# A helical minibinder on the loops of a Paenibacillus domain

The binder covered a surface made mostly of loops on a copper amine oxidase-like N-terminal domain-containing protein from Paenibacillus. Leucine, isoleucine, proline and phenylalanine made the patch largely hydrophobic, with an arginine and a glutamine offering polar partners.

Target sequence: MTVIINGGRTFPNVTQAYRVPFRPGLTIYQALAETGAVRFNFNGQIVSVSGVPIGGRTTYQLQLNGRVIPASLLSFPVQRNDSVALVLIFNPILREEEGELAYEQDFLGSSSEQD

Starting binder, 94 residues: QEEKELIRALARIRMEVEAKKNNEEINEEEVEEEAEIMIKYLSPEQRSFLMELAKKFEKAKSKKEKEELYEEMDAIFEILEDLAERKEEEERQQ

The predicted pose of the binder on its target:
């Protein structure tokens, strides 16, 4: 099965495809973890993708075979030829004009989770 | 078998919710057809996941808990509809 990291325009250097060996019962979570590119916290939430911290203005979209799915399906088993994607999304909407460094803490992220 | 009956029950629940939203009647043939597609294309592990989801749905007591389980169920059905479409297309092309 295949895992695709798509960094979009903001993180083009992390865009990469990974081959993950299929086994019966392999979940989306396990497939992402086996790439070595995705870090999870103790609650099973994604906190980093290819070194890019998740949080604040950087979020992700999870896809199975091109269909957007909720993160609550990380435990869903895949099939042999499935493709799982993480698409990184950077939202500059919380711009500095709303307040000088207003949401700066969102950009700095929860440093304890990113490391 | 029990798996088929549980999957049929989930398909019915989904269709009942959609019919109620649209003020429409449930079509039993559509429920059966949906269940047959799911059984045909699901892996054993995916069927087990869906069966566990069905059991949780039956045991859920709060409206919030049922809504969360419904969202998971609905997303899985959409995945399966996409899968079924691809598999049927592959069979036509041999």
């Amino acid at each position: 099965m295949t895992v695709i990291i798509n960094g979009g325009r903001t993180f083009p250097n992390v865009t990469q495809a990974y081959r993950v060996p299929f086994r019966p019962g392999l979940t989306i979570y396990q497939a992402l973890a086996e790439t070595g590119a995705v870090r999870f916290n103790f609650n099973g939430q994604i906190v980093s993708v290819s070194g890019v911290p998740i949080g604040g203005r950087t979020t992700y979209q999870l896809q199975l075979n091109g269909r957007v799915i909720p993160a609550s399906l990380l435990s869903f088993p895949v099939q042999r030829n499935d493709s799982v994607a993480l698409v990184l999304i950077f939202n500059p909407i919380l711009r500095e004009e709303e307040g000088e460094l207003a949401y700066e803490q969102d950009f700095l992220g929860s440093s304890s989770e990113q490391d | 078998q029990e798996e088929k009956e549980l999957i049929r029950a989930l398909a019915r629940i989904r269709m009942e919710v959609e019919a109620k939203k649209n003020n429409e009647e449930i079509n039993e043939e559509e429920v059966e057809e949906e269940a047959e597609i799911m059984i045909k294309y699901l892996s054993p592990e995916q069927r087990s996941f869906l069966m566990e989801l069905a059991k949780k749905f039956e045991k859920a007591k709060s409206k919030k808990e049922k809504e969360e389980l419904y969202e998971e169920m609905d997303a899985i059905f959409e995945i399966l509809e996409d899968l079924a479409e691809r598999k049927e297309e592959e069979e036509r092309q041999q």

All structures and outcomes here came from computational prediction, and none was measured in an assay.

Initially, binder helix 3 laid E45, Q46 and F49 around target P77, with Q46 hydrogen bonding to the P77 backbone and to Q79. Helix 4 covered target L64, I69, P70, L73 and F76, while its E78 and D82 formed salt bridges with target R67. Each candidate was made from the best design so far and compared with it.

## Helix 4, from target L73 to R67

The first candidate carried E72→D + A75→Q + D82→S + R86→I, all in helix 4, and predicted binding worsened. The shorter aspartate lost hold of target S72 and L73, and the serine stayed against R67 but gave up the salt bridge. Binder Q75 still met target P70, and position 86 still grazed N65. Either loss could have mattered, but the mutations were not separated, and none was kept.

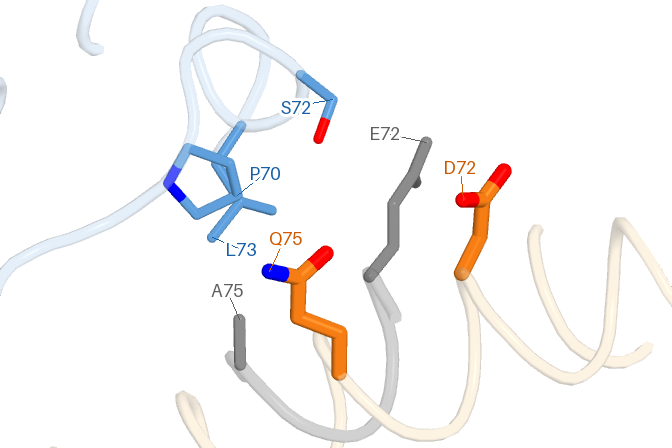
A75→Q and E72→D beside target P70, S72 and L73, with old side chains gray, new ones orange and target residues blue, as in all close-ups. In every panel, a dashed line is a polar contact in that particular model; the description keeps to bonds found in a majority of the models.

The Q1→S + E78→L + Q93→N variant was predicted to perform better than the starting design. Positions 1 and 93, at the ends of the chain, had no lasting contact before or after. In helix 4, leucine traded a salt bridge for simple packing against target R67. An arginine's aliphatic stem can suit a hydrophobic neighbour, so this was the likeliest cause, though it was not isolated. All three mutations were carried forward.

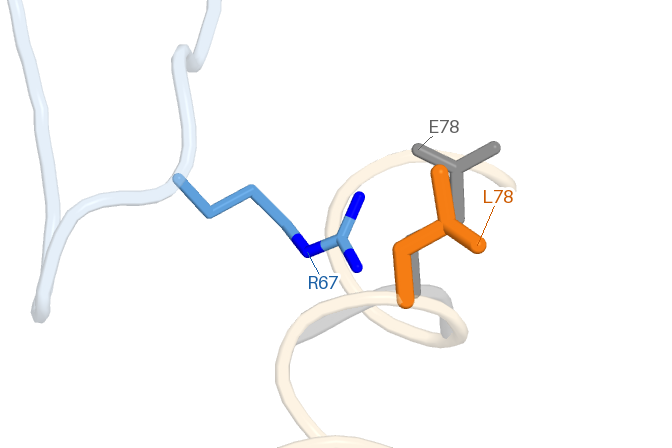
E78→L beside target R67.

I79→M, in helix 4, made the binder no more or less sticky in the model. Isoleucine had rested on target L64 and I69; methionine reached L64 and F76, while binder A75 picked up I69. The patch apparently accepted either hydrophobic shape. I79 stayed.

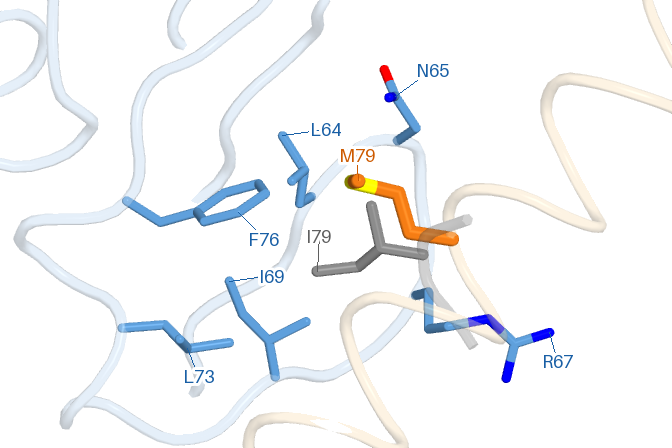
I79→M among target L64, N65, R67, I69, L73 and F76.

With A75→K, a turn earlier in that helix, predicted binding worsened sharply. Alanine had sat against target P70, but lysine found no stable partner and the binder shifted. Binder E45 lost target G25, and E72 lost S72 and L73, while I79, L80 and L83 took up new contacts with L73, F76 and L64, respectively. A long, charged chain probably could not settle where a methyl group had fitted. A75 was retained.

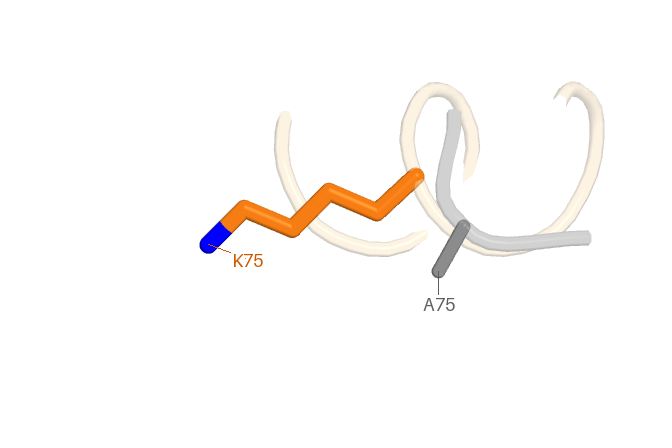
A75→K, with the old binder laid onto the new pose and no target residue close enough to draw.

The E72→A candidate was computed to outperform the best design so far. This helix 4 glutamate had touched target S72 and L73, and alanine kept only L73. Binder E71 now reached target P70, and I79 reached R67. Removing a carboxylate beside a leucine, with a residue that favors helices, plausibly let the helix seat better. The mutation was carried forward.

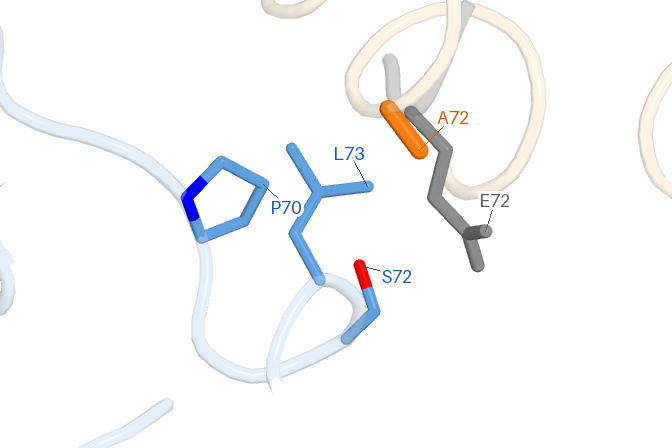
E72→A beside target P70, S72 and L73.

## The margins of helices 3 and 4

S48→A, in helix 3, left the binder about as sticky as before in the prediction. Neither side chain engaged the target, so losing the hydroxyl had little to disturb. It was not adopted at this point.

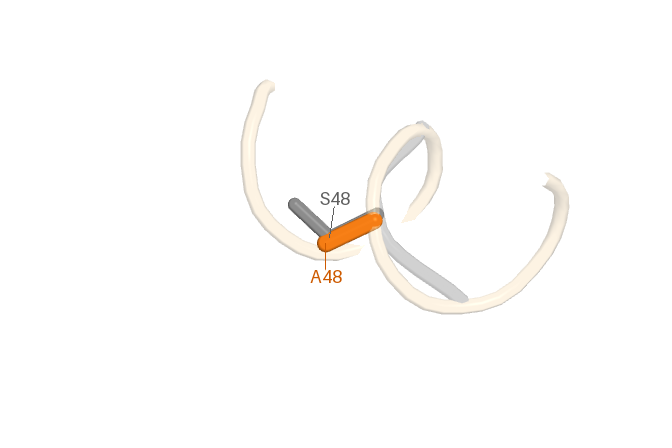
S48→A, with no target residue close enough to draw.

For K55→E, further along helix 3, predicted binding held. Both residues stayed clear of the target, which probably explained why a charge reversal mattered so little. K55 remained.

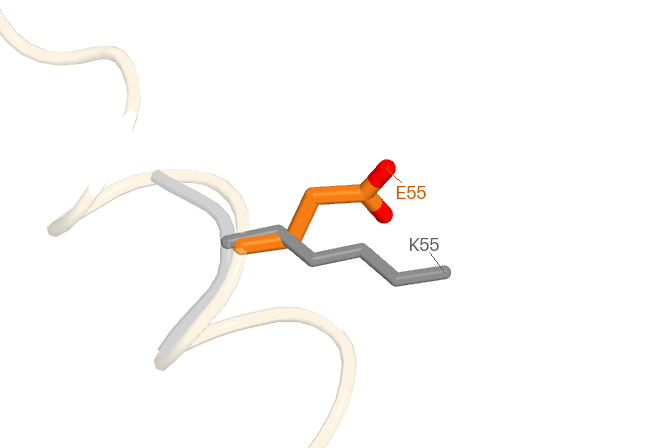
K55→E, with no target residue near enough to show.

The A84→V variant was predicted to do worse than the best design so far. Neither residue held a target contact at this helix 4 position, yet binder A72 lost target L73 and I79 lost R67, while A75 and D82 gained packing against P70 and R67. Valine's branched side chain is less comfortable in a helix, so the effect may have been indirect. It was discarded.

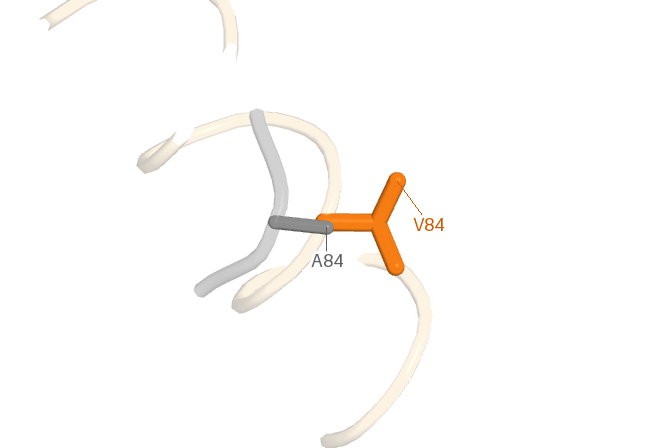
A84→V, with no target residue within drawing range.

## Around target P77, Q79 and R67

E45→K + A75→G + I76→T made the binder much less sticky in the model. In helix 3, lysine kept target G25 and P77 but lost P24. In helix 4, glycine only brushed L73, where alanine had also brushed I69 and P70, and threonine kept F76 but lost L73. Binder A72 also left L73, and I79 moved from R67 to F76. Thinner hydrophobic cover and a flexible glycine were plausible causes, though no single mutation could be blamed. None was kept.

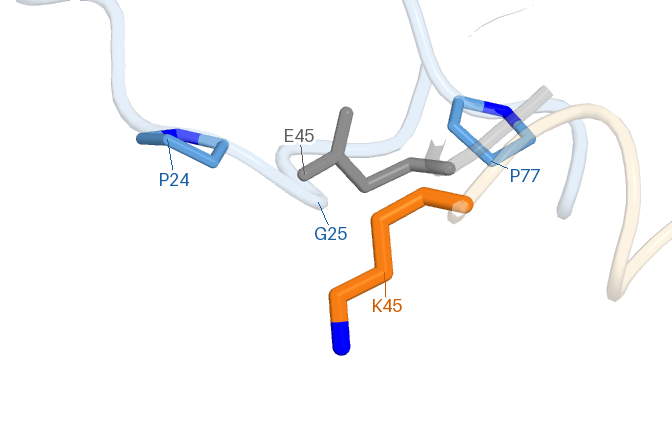
E45→K beside target P24, G25 and P77.

With L42→I, in the loop before helix 3, predicted binding held steady. Both isomers only skimmed target Q79, so their branching seemed unimportant there. L42 stayed.

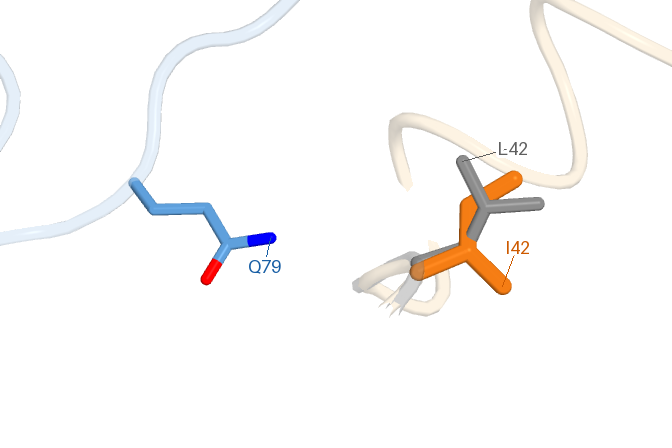
L42→I near target Q79.

The D82→W candidate fell far below the best design so far in predicted binding. Tryptophan lay against target N65 and R67, but helix 4 lost its remaining salt bridge. Binder E71, A72 and L78 also let go of target P70, L73 and R67, respectively, although A75 gained P70. The ring apparently could not replace the charge pair, and its bulk may have unseated the helix. D82 was retained.

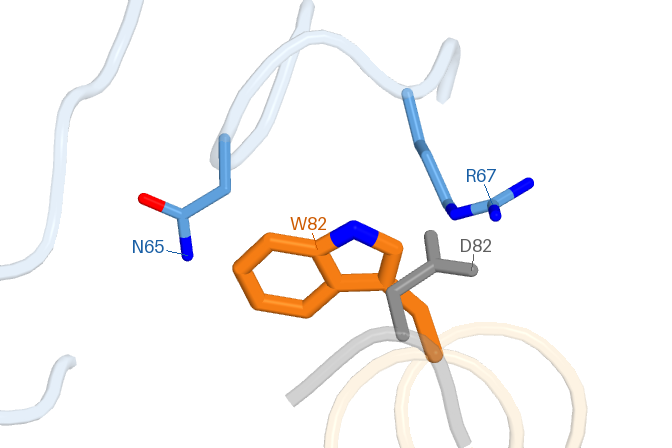
D82→W beside target N65 and R67.

E45→R + F49→M + A72→K + L78→F left the binder far less sticky by prediction. In helix 3, arginine preserved the glutamate's contacts, but methionine kept only target S75 and F76, losing the phenylalanine's reach to L73 and P77. In helix 4, K72 put charge back beside target S72 and L73, and F78 stayed on R67. Binder A75 took over P70 from E71, and I79 again swapped R67 for F76. The lost ring at 49 was a reasonable suspect, but was never tested alone. The set was dropped.

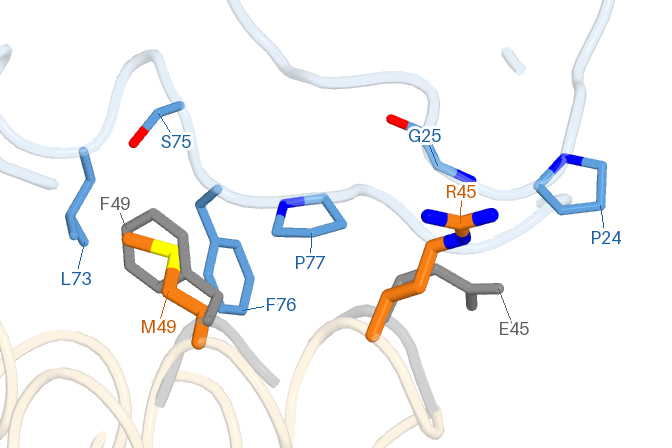
F49→M and E45→R among target P24, G25, L73, S75, F76 and P77.

## Helix 2 and the length of helix 4

For M38→I, in helix 2, predicted binding worsened. Neither residue engaged the target, but binder A72 lost L73 and I79 lost R67, while A75 gained P70. The contacts did not reveal how the change reached helix 4. M38 stayed.

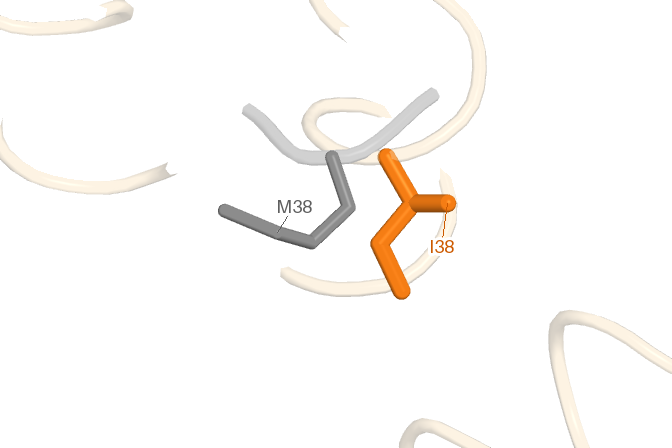
M38→I, with no target residue close enough to draw.

The E32→D + E33→R + L42→Y + R86→K variant was computed to trail the best design so far. The helix 2 positions, 32 and 33, remained off the interface. Tyrosine in the loop reached target F76, where leucine had skimmed Q79, and K86 in helix 4 lost a faint touch on N65. These contacts did not explain the decline, and nothing was carried forward.

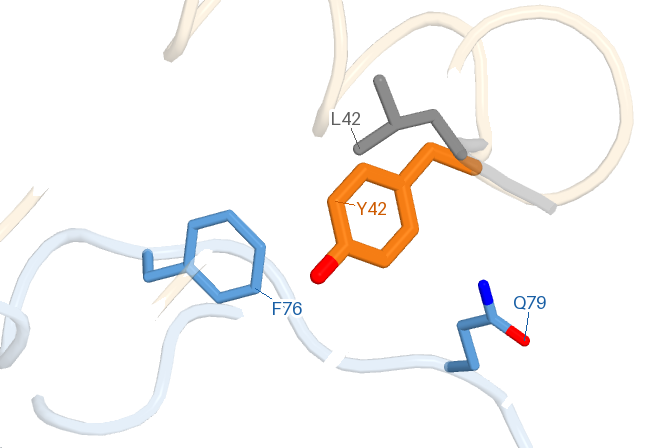
L42→Y near target F76 and Q79.

S48→A + K66→L + E81→K + R86→K made the binder stickier in the model. Position 48 in helix 3 and positions 66 and 81 in helix 4 had no persistent target contact before or after, and K86 again gave up the light touch on N65. S48→A had been neutral alone, and R86→K had appeared in a losing set. Altered helix stability or surface charge might have helped, but the contacts offered no explanation. All four were kept.

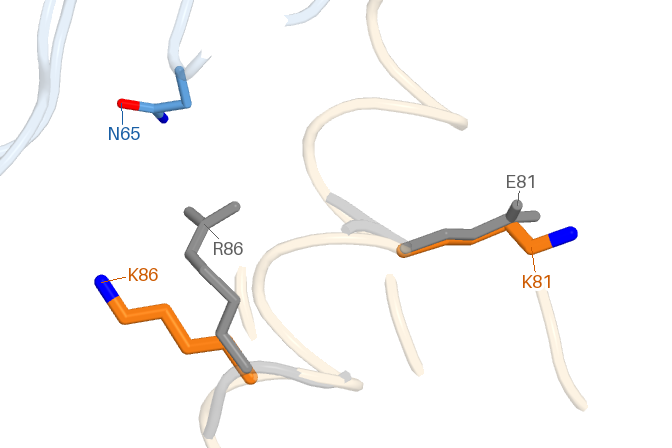
R86→K and E81→K, with target N65.

With I76→L + I79→L + L83→A + A84→V, all in helix 4, predicted binding dropped steeply. The leucines met the same target residues as the isoleucines: L73 and F76 for position 76, and L64, R67 and I69 for position 79. A83 lost a slight contact with target Q79, and V84 stayed off the interface. A84→V had already hurt alone and may have contributed, so the leucines could not be singled out. The set was rejected.

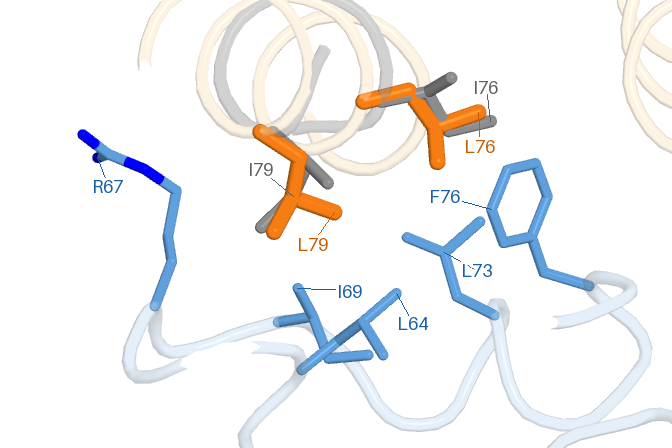
I79→L and I76→L among target L64, R67, I69, L73 and F76, with the old binder laid onto the new pose.

## The interface as a whole

The best design overall combined Q1→S + S48→A + K66→L + E72→A + E78→L + E81→K + R86→K + Q93→N. It was predicted to bind far better than the start, with a confidently modelled interface.

Final sequence: SEEKELIRALARIRMEVEAKKNNEEINEEEVEEEAEIMIKYLSPEQRAFLMELAKKFEKAKSKKELEELYEAMDAIFLILKDLAEKKEEEERNQ

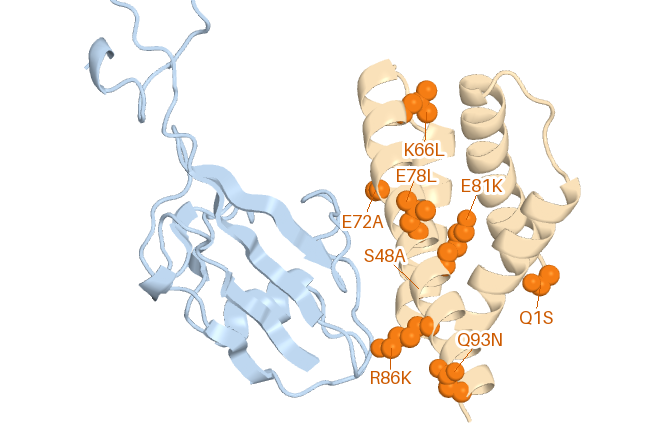
The whole final complex, with the target pale blue, the binder pale orange and side chains that differ from the start as orange spheres.

The predictions favored hydrophobic cover on the target's loops, with polar anchors at the sides. On one side, binder Q46 hydrogen bonded to the target P77 backbone and Q79, Y41 made a backbone hydrogen bond to Q79, and S43 lay against it. Binder E45 covered P24, G25 and P77, and the F49 ring spanned L73, S75, F76 and P77. These residues persisted from the start, though none was varied alone.

Along helix 4, the predictions favored small alanines at 72 and 75, facing target L73 and I69, with E71 beside P70. Larger hydrophobic residues went with binder position 76, over L73 and F76, and position 79, over L64 and I69, where methionine did about as well as isoleucine. Target R67 was best served, among these candidates, by leucine at 78 together with a salt bridge from aspartate at 82.

The models argued against charge at binder positions 72 and 75, against trading the acid at 82 for a bulky ring, and against the branched replacements tried at 38 and 84, even though those positions lay off the interface.